The surface this nanobody covers on its target, a Streptomyces anti-sigma factor antagonist, is built from helices and their adjoining loops. Leucines, threonines and an alanine lie there among amide-bearing and charged side chains.

The target sequence: MQPALGVDVTTYDHTVVVSVSGELDTDTSPLVARATGTLDLRPGGPALVLDLAGVTFIDAGALNMLLALRHNARAHGTTLRLRAVPAQAQQLLDLTGTRHLFTYCPGPAPGPGTRV

The starting nanobody: EVQLVESGGGLVQPGGSLTLSCAASGSDFSIYIFAWYRQAPGKKRELVAGITSDGRLRYMDSVKGRFTISRDNAKNSVYLQMNSLRAEDTAVYYCAALRLVDDILSDYWGQGTLVTVSS

Here is the predicted structure of the unmutated complex.
């Protein structure tokens, strides 16, 4: 059975990028929460970027997980940034009125040395 | 909480029309956001259309101009009018009810209704 969700973590000097692919839902969102839970978030530490380019589905459980990640990042003196939010996820954020709660960044940074 | 039952699915020719209905029971209908999702065989589930409690509308790009979501608070029902149907619209269609309270989102789902677009 193929996993329903892929999670990859890439660490740069100033940024940790967590890339997510597949269906992000109540059953799969703990994989993201677990991957981010091992990060040493602190003031002056790396920013957390969640790259959603590969996400094909998002439900209420996944959105609640994103809101919890936002809260946790703020509590540790940093910011969660969303990158490459796909159209269906954008529509859920707009439909629920939660779009304004998140911070966004442009698509993937070009090559090494580019700021995220 | 709310229970949802979809109806109106069936077999239709390309270019044809169908209206899907979603009957809601249990809780006060007017507080929910409603959405239609679909899942084609071998494909991932996708958000098709949504309607907020105050009537604002959202559509996926491929259905804009062909599908219309609506709600009737007096009948506790949500509809998806599907026109100019294409083979790619073949899927099981699900009705979902969503409620955001204090930044916590709850969702409720129907069991789905099958739409087949075929000659």

Residues are numbered sequentially along each chain, with no antibody numbering scheme. All structures and binding effects described here are computed, and none is measured. The baseline is the best design so far, initially the starting nanobody.

Introduce Tyr59Ile/Ile104Asp in the first round and what you get is essentially no shift in predicted binding. In CDR3, Asp104 forms a hydrogen bond to the target's Asn64, which isoleucine only grazes. In CDR2, position 59 loses its backbone hydrogen bond to target Gln91, while the binder's Met60 settles against that glutamine. Gains and losses may cancel, and the baseline stands.

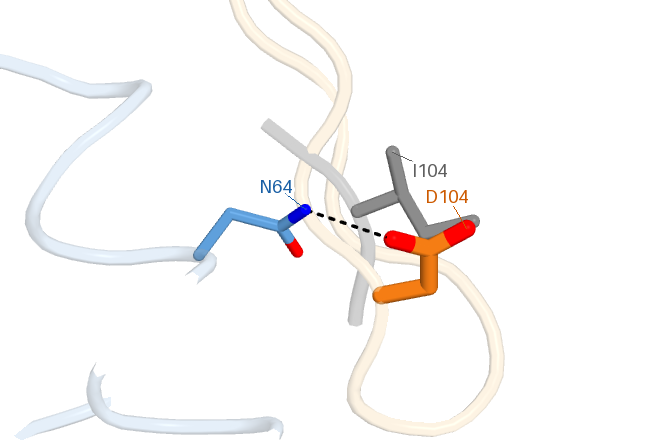
Ile104Asp beside target Asn64, with the old side chain gray, the new one orange and target residues blue, as in all the close-ups. In every panel, a dashed line is a polar contact in that particular model; the discussion ignores those that don't recur across predictions.

The Leu100Met/Leu105Asn variant of round two is predicted to bind the target far worse. In the baseline, the binder's Leu100 rests on target Thr98, and its Leu105 lies against target Ala60 and Thr96 while making a backbone hydrogen bond to Asn64. The variant cannot be placed reliably, so its contacts are unknown. A polar amide is plausibly a poor substitute for a packed leucine, although either substitution could contribute.

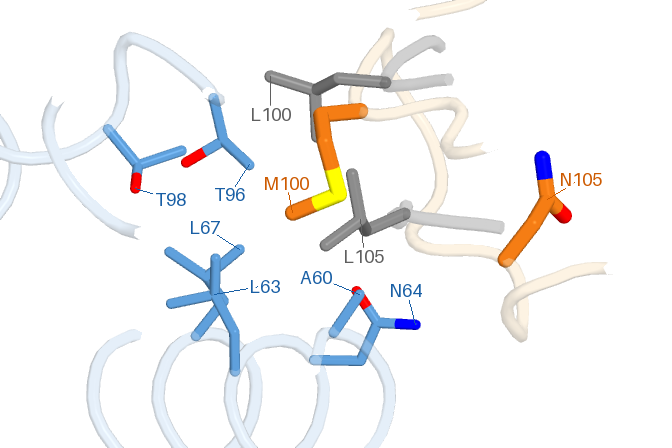
Leu100Met/Leu105Asn with target Ala60, Leu63, Asn64, Leu67, Thr96 and Thr98.

Summed up in a word, the prediction for Phe34Ala/Gly50Ser in round three is worse. Ser50 packs against target Leu95, which glycine hardly reaches, but the binder's Tyr59 loses its backbone bond to target Gln91. Position 34 has no lasting contact with the target in either form, so removing its ring may instead weaken the nanobody's internal packing.

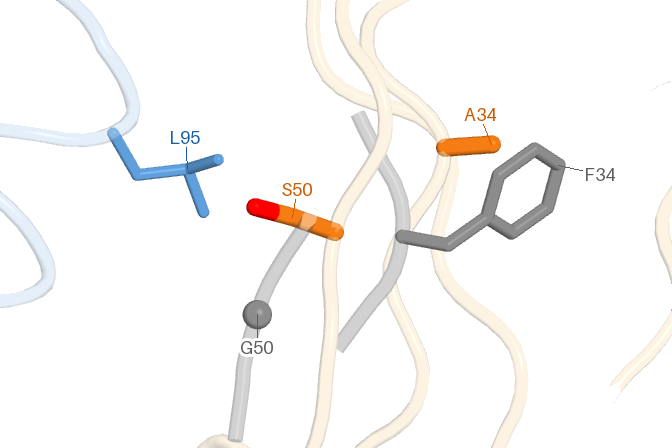
Phe34Ala/Gly50Ser with target Leu95.

In round four, the Leu98Phe/Asp107Tyr substitutions enhance predicted affinity. The binder's Leu98 only brushes target Leu92, Leu95 and Thr96, whereas Phe98 presses on Ala60 and Thr96. Tyr107 keeps the aspartate's contact with target Ala60 and extends over Gly61. The binder's Leu100 also reaches target Leu101, though its Tyr59 loses the bond to Gln91. Aromatic rings probably suit the open surface that alanine and glycine leave on a helix, but the credit cannot be divided. Both substitutions enter the baseline.

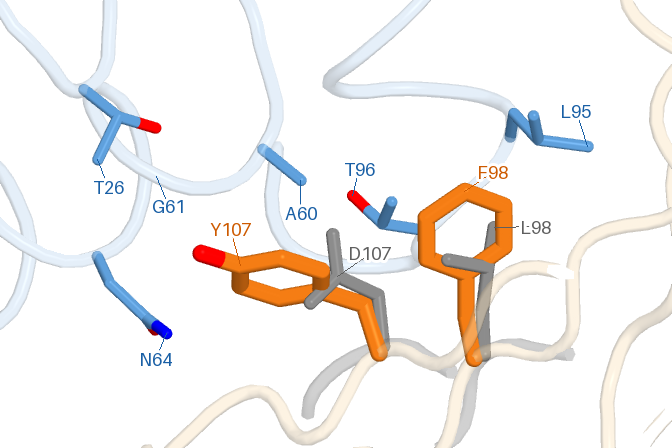
Leu98Phe/Asp107Tyr, with the old binder laid onto the new pose, near target Ala60, Gly61, Leu95 and Thr96.

Introduce Asp103Gly/Leu105Val in round five and what you get is a decline in modelled binding. Gly103 gives up a salt bridge to target Arg70 and contact with Leu101, which the binder's Leu100 also loses. Val105 retains target Ala60, Leu63 and the backbone bond to Asn64, but falls short of Thr96. This round alone cannot say which loss matters.

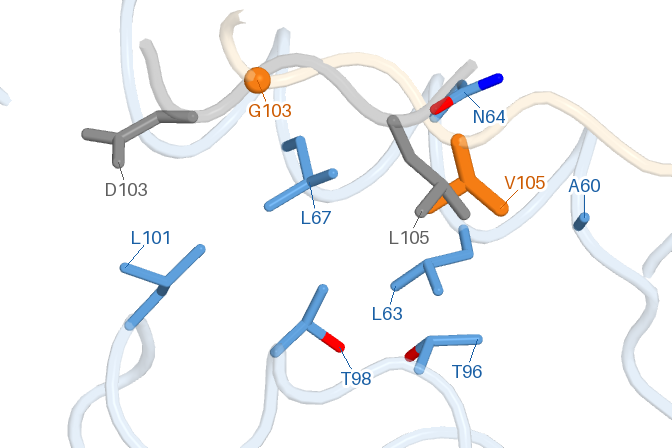
Asp103Gly/Leu105Val with target Ala60, Leu63, Asn64, Thr96 and Leu101.

The Ile104Arg/Leu105Gln variant of round six is expected to bind far worse. No dependable arrangement of the complex emerges. Ile104 only skims the target in the baseline, while Leu105 fits against target Ala60, Leu63 and Thr96. As in round two, suspicion falls on an amide at a hydrophobic position, though the arginine is not cleared.

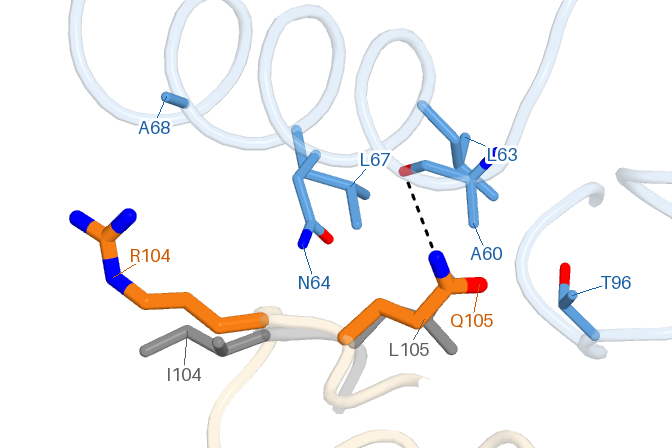
Ile104Arg/Leu105Gln with target Ala60, Leu63, Asn64, Leu67 and Thr96.

In a word, the prediction for Asp103Gly alone, in round seven, is neutral. The salt bridge to target Arg70 disappears, and glycine makes only glancing contact with Leu67 and Leu101. Surface ion pairs often contribute little because water competes for both charges, which may apply here. The result points to Leu105Val as the likely liability in round five. The baseline keeps Asp103.

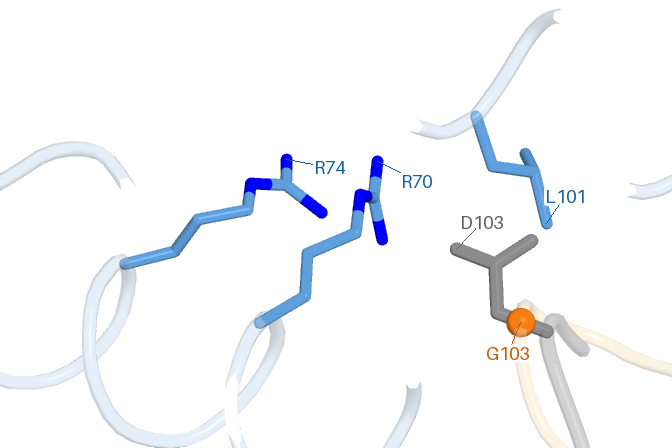
Asp103Gly with target Arg70, Arg74 and Leu101.

The Asp103Gly/Ile104Val substitutions of round eight are about neutral with respect to computed affinity. The bridge to target Arg70 again appears dispensable, and Val104 grazes target Asn64 just as isoleucine does. Shortening this side chain seems to cost little, and neither substitution is kept.

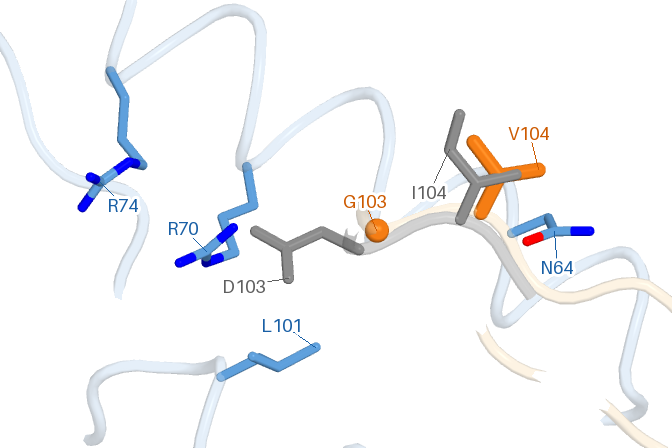
Asp103Gly/Ile104Val with target Asn64, Arg70, Arg74 and Leu101.

Introduce Ile104His in round nine and what you get is an improvement in predicted binding. Both side chains make only marginal contact with target Asn64, so the contacts do not explain the gain. A polar imidazole may be more comfortable than a hydrocarbon beside that amide. His104 joins the baseline.

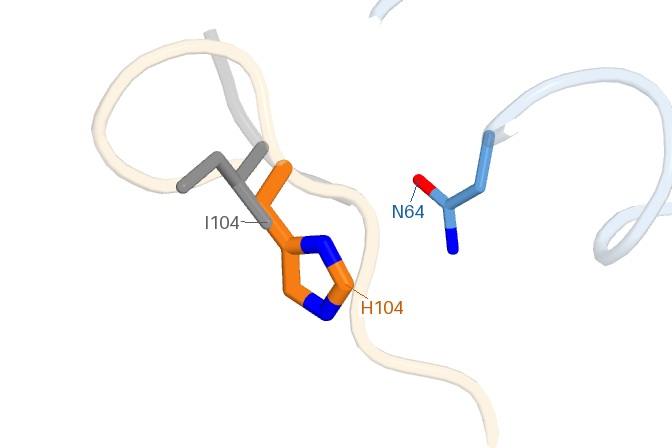
Ile104His beside target Asn64.

The Arg56Tyr/Leu105Thr variant of round ten is modelled to bind far worse. Position 56 makes no steady contact with the target before or after. Thr105 preserves the backbone bond to target Asn64 but loses the leucine's packing against Ala60, Leu63 and Thr96. That loss is the likelier cause, suggesting that the backbone bond needs a substantial hydrophobic side chain alongside it.

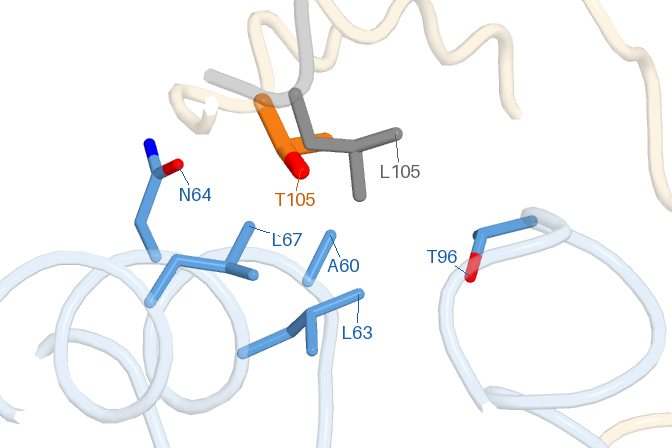
Leu105Thr with target Ala60, Leu63, Asn64, Leu67 and Thr96.

For His104Ser in round eleven, the one-word prediction is worse. Serine, like histidine, scarcely meets target Asn64, while elsewhere the binder's Arg58 stops packing against target Asp94. Since serine is also polar, polarity alone seems insufficient at position 104, and the size or shape of the ring may count.

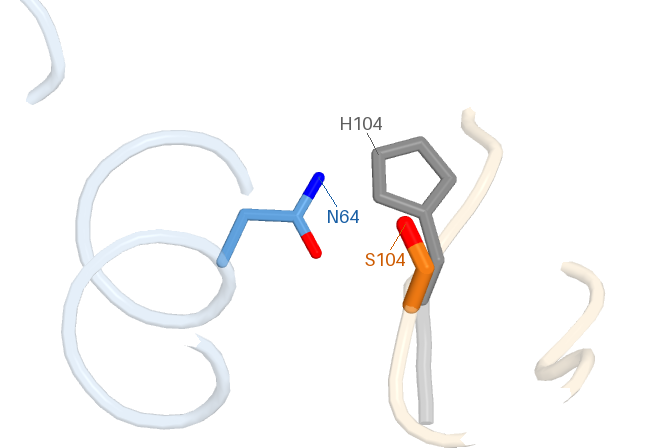
His104Ser beside target Asn64.

In round twelve, the Asp54Gly substitution is about neutral with respect to predicted affinity. Neither residue at this CDR2 position holds a contact with the target, which fits the small consequence of removing the charge. The baseline is unchanged.

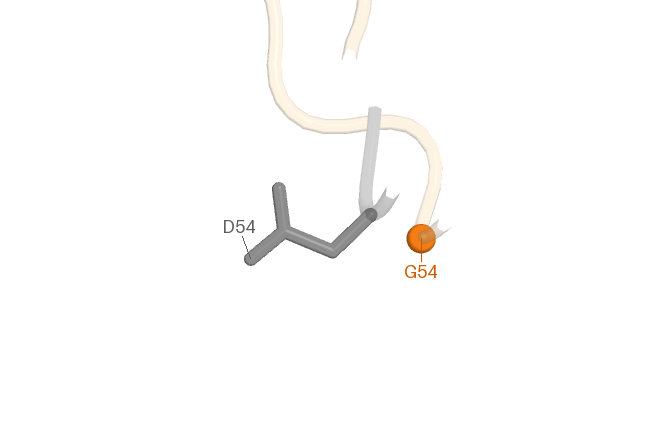
Asp54Gly, with no target residue near enough to be drawn.

Introduce Ile51Pro/Ser106Leu in round thirteen and modelled binding improves. Pro51 sits against target Leu95, which isoleucine only brushes, while position 106 has no stable target contact in either form. The binder's Arg58 shifts its packing from target Asp94 to Gln91, and its Ile33 leaves target Leu95 and Thr96. Proline's compact ring may shape CDR2 to fit Leu95, but an indirect effect of Leu106 on CDR3 is also possible. Both pass into the baseline.

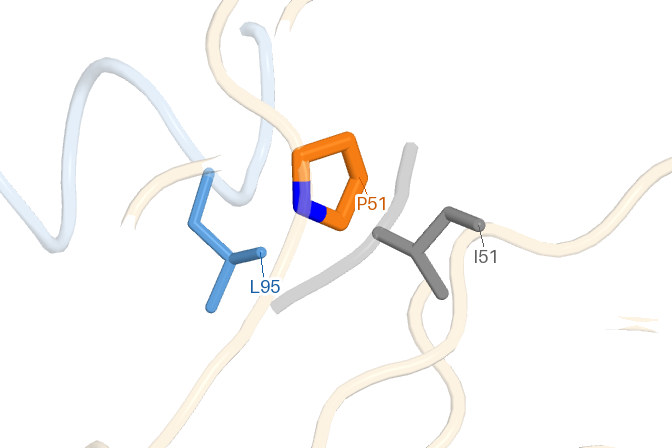
Ile51Pro beside target Leu95.

The Tyr107Phe variant of round fourteen is predicted to bind the target worse. Both rings cover target Ala60 and Gly61, so the contacts offer no explanation. The only chemical difference is the hydroxyl, which may favor tyrosine by presenting a polar tip to water or neighboring groups.

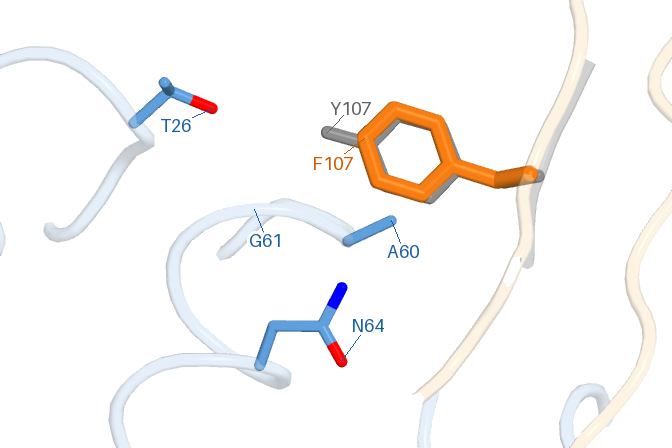
Tyr107Phe with target Thr26, Ala60, Gly61 and Asn64.

Put in a word, the computed outcome of Pro51Met/Leu100Met in round fifteen is worse. Met51 has only a slight hold on target Leu95, and Met100 keeps target Thr98 but trades Leu101 for Leu67. The binder's Ile33 returns to target Leu95 and Thr96, and its Arg58 comes off Gln91. This partly reverses the rearrangement of round thirteen, consistent with a role for proline, although either flexible methionine could be responsible.

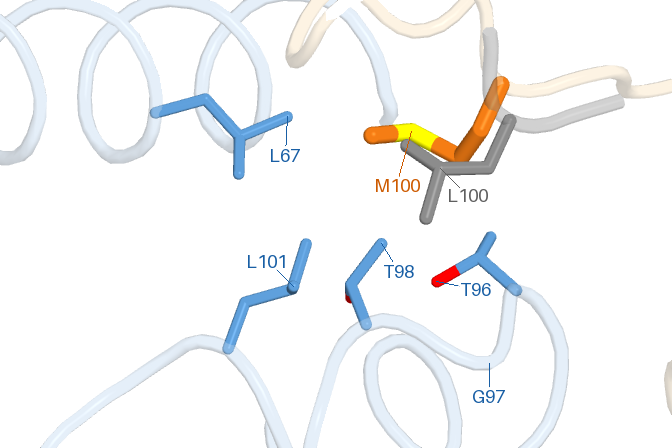
Leu100Met with target Leu67, Thr96, Gly97, Thr98 and Leu101.

The Arg58Asn/Phe98Ser substitutions of round sixteen sharply reduce predicted affinity. In the baseline, Arg58 lies along target Gln91 and forms a salt bridge with Asp94, and Phe98 now covers target Leu95 and Thr96. The replacements merely graze Gln91 and Thr96, respectively. The binder's Leu105 also loses target Ala60, and its Tyr107 loses Gly61, as though removing two large side chains loosens the wider interface.

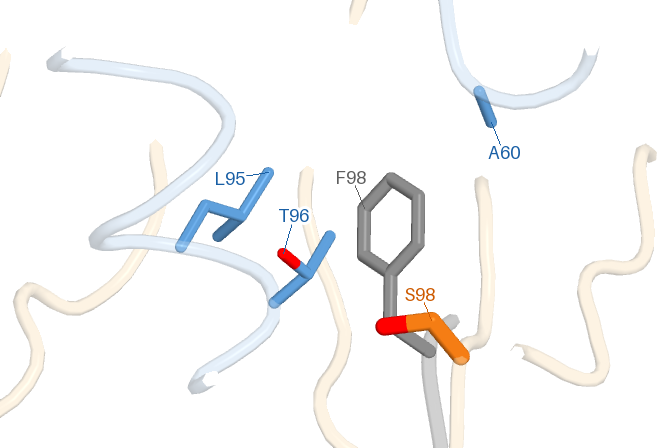
Phe98Ser with target Ala60, Leu95 and Thr96.

Introduce Phe98Val/Asp103Glu in round seventeen and what you get is a steep decline in expected binding. Val98 keeps target Thr96 but no longer spans Leu95. Glu103 pairs with both Arg70 and Arg74 of the target, and the binder's Leu105 gains target Leu63, yet these additions do not compensate. Because position 103 tolerates even glycine, the missing aromatic ring is the more probable cause.

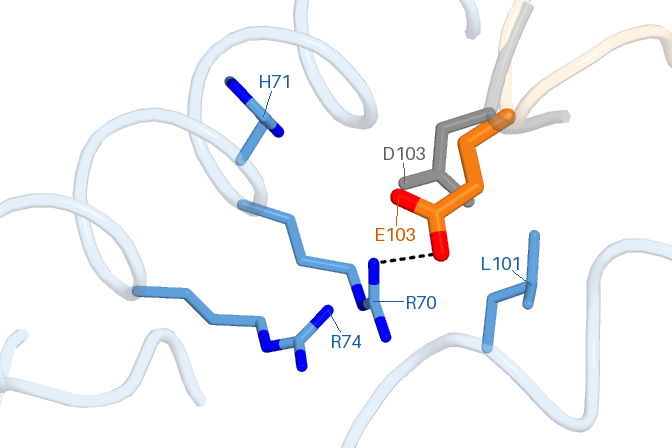
Asp103Glu with target Arg70, His71, Arg74 and Leu101.

The best design overall is the baseline set in round thirteen, carrying Ile51Pro/Leu98Phe/Ile104His/Ser106Leu/Asp107Tyr. It is predicted to bind far better than the starting nanobody, and its interface is modelled with confidence.

Its sequence: EVQLVESGGGLVQPGGSLTLSCAASGSDFSIYIFAWYRQAPGKKRELVAGPTSDGRLRYMDSVKGRFTISRDNAKNSVYLQMNSLRAEDTAVYYCAAFRLVDDHLLYYWGQGTLVTVSS

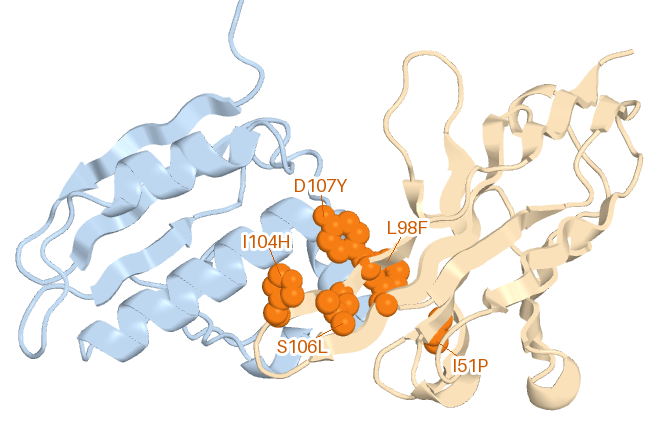
The whole final complex, with the target pale blue, the binder pale orange and the side chains that differ from the start as orange spheres.

The predictions favor a binder that covers the target's Ala60, Gly61, Leu95 and Thr96 with large hydrophobic and aromatic CDR3 side chains. Three binder positions appear to carry the interface: leucine at 105, with its backbone bond to target Asn64; phenylalanine at 98, spanning target Leu95 and Thr96; and tyrosine, in preference to phenylalanine, at 107. Histidine is the favored residue of those tried at 104, and Pro51 and Leu106 are favored as a pair.

Around that center, the binder's Leu100 meets target Thr98 and Leu101, and its Ala35 and Tyr37 help enclose target Leu95. Its Arg58 pairs with target Asp94 and its Lys44 with target Glu23 and Asp25, though none of these supporting residues is tested alone. The salt bridge from binder position 103 appears optional. The predictions argue against small or polar residues at binder positions 98 and 105, and against giving up hydrophobic coverage in exchange for an extra ion pair.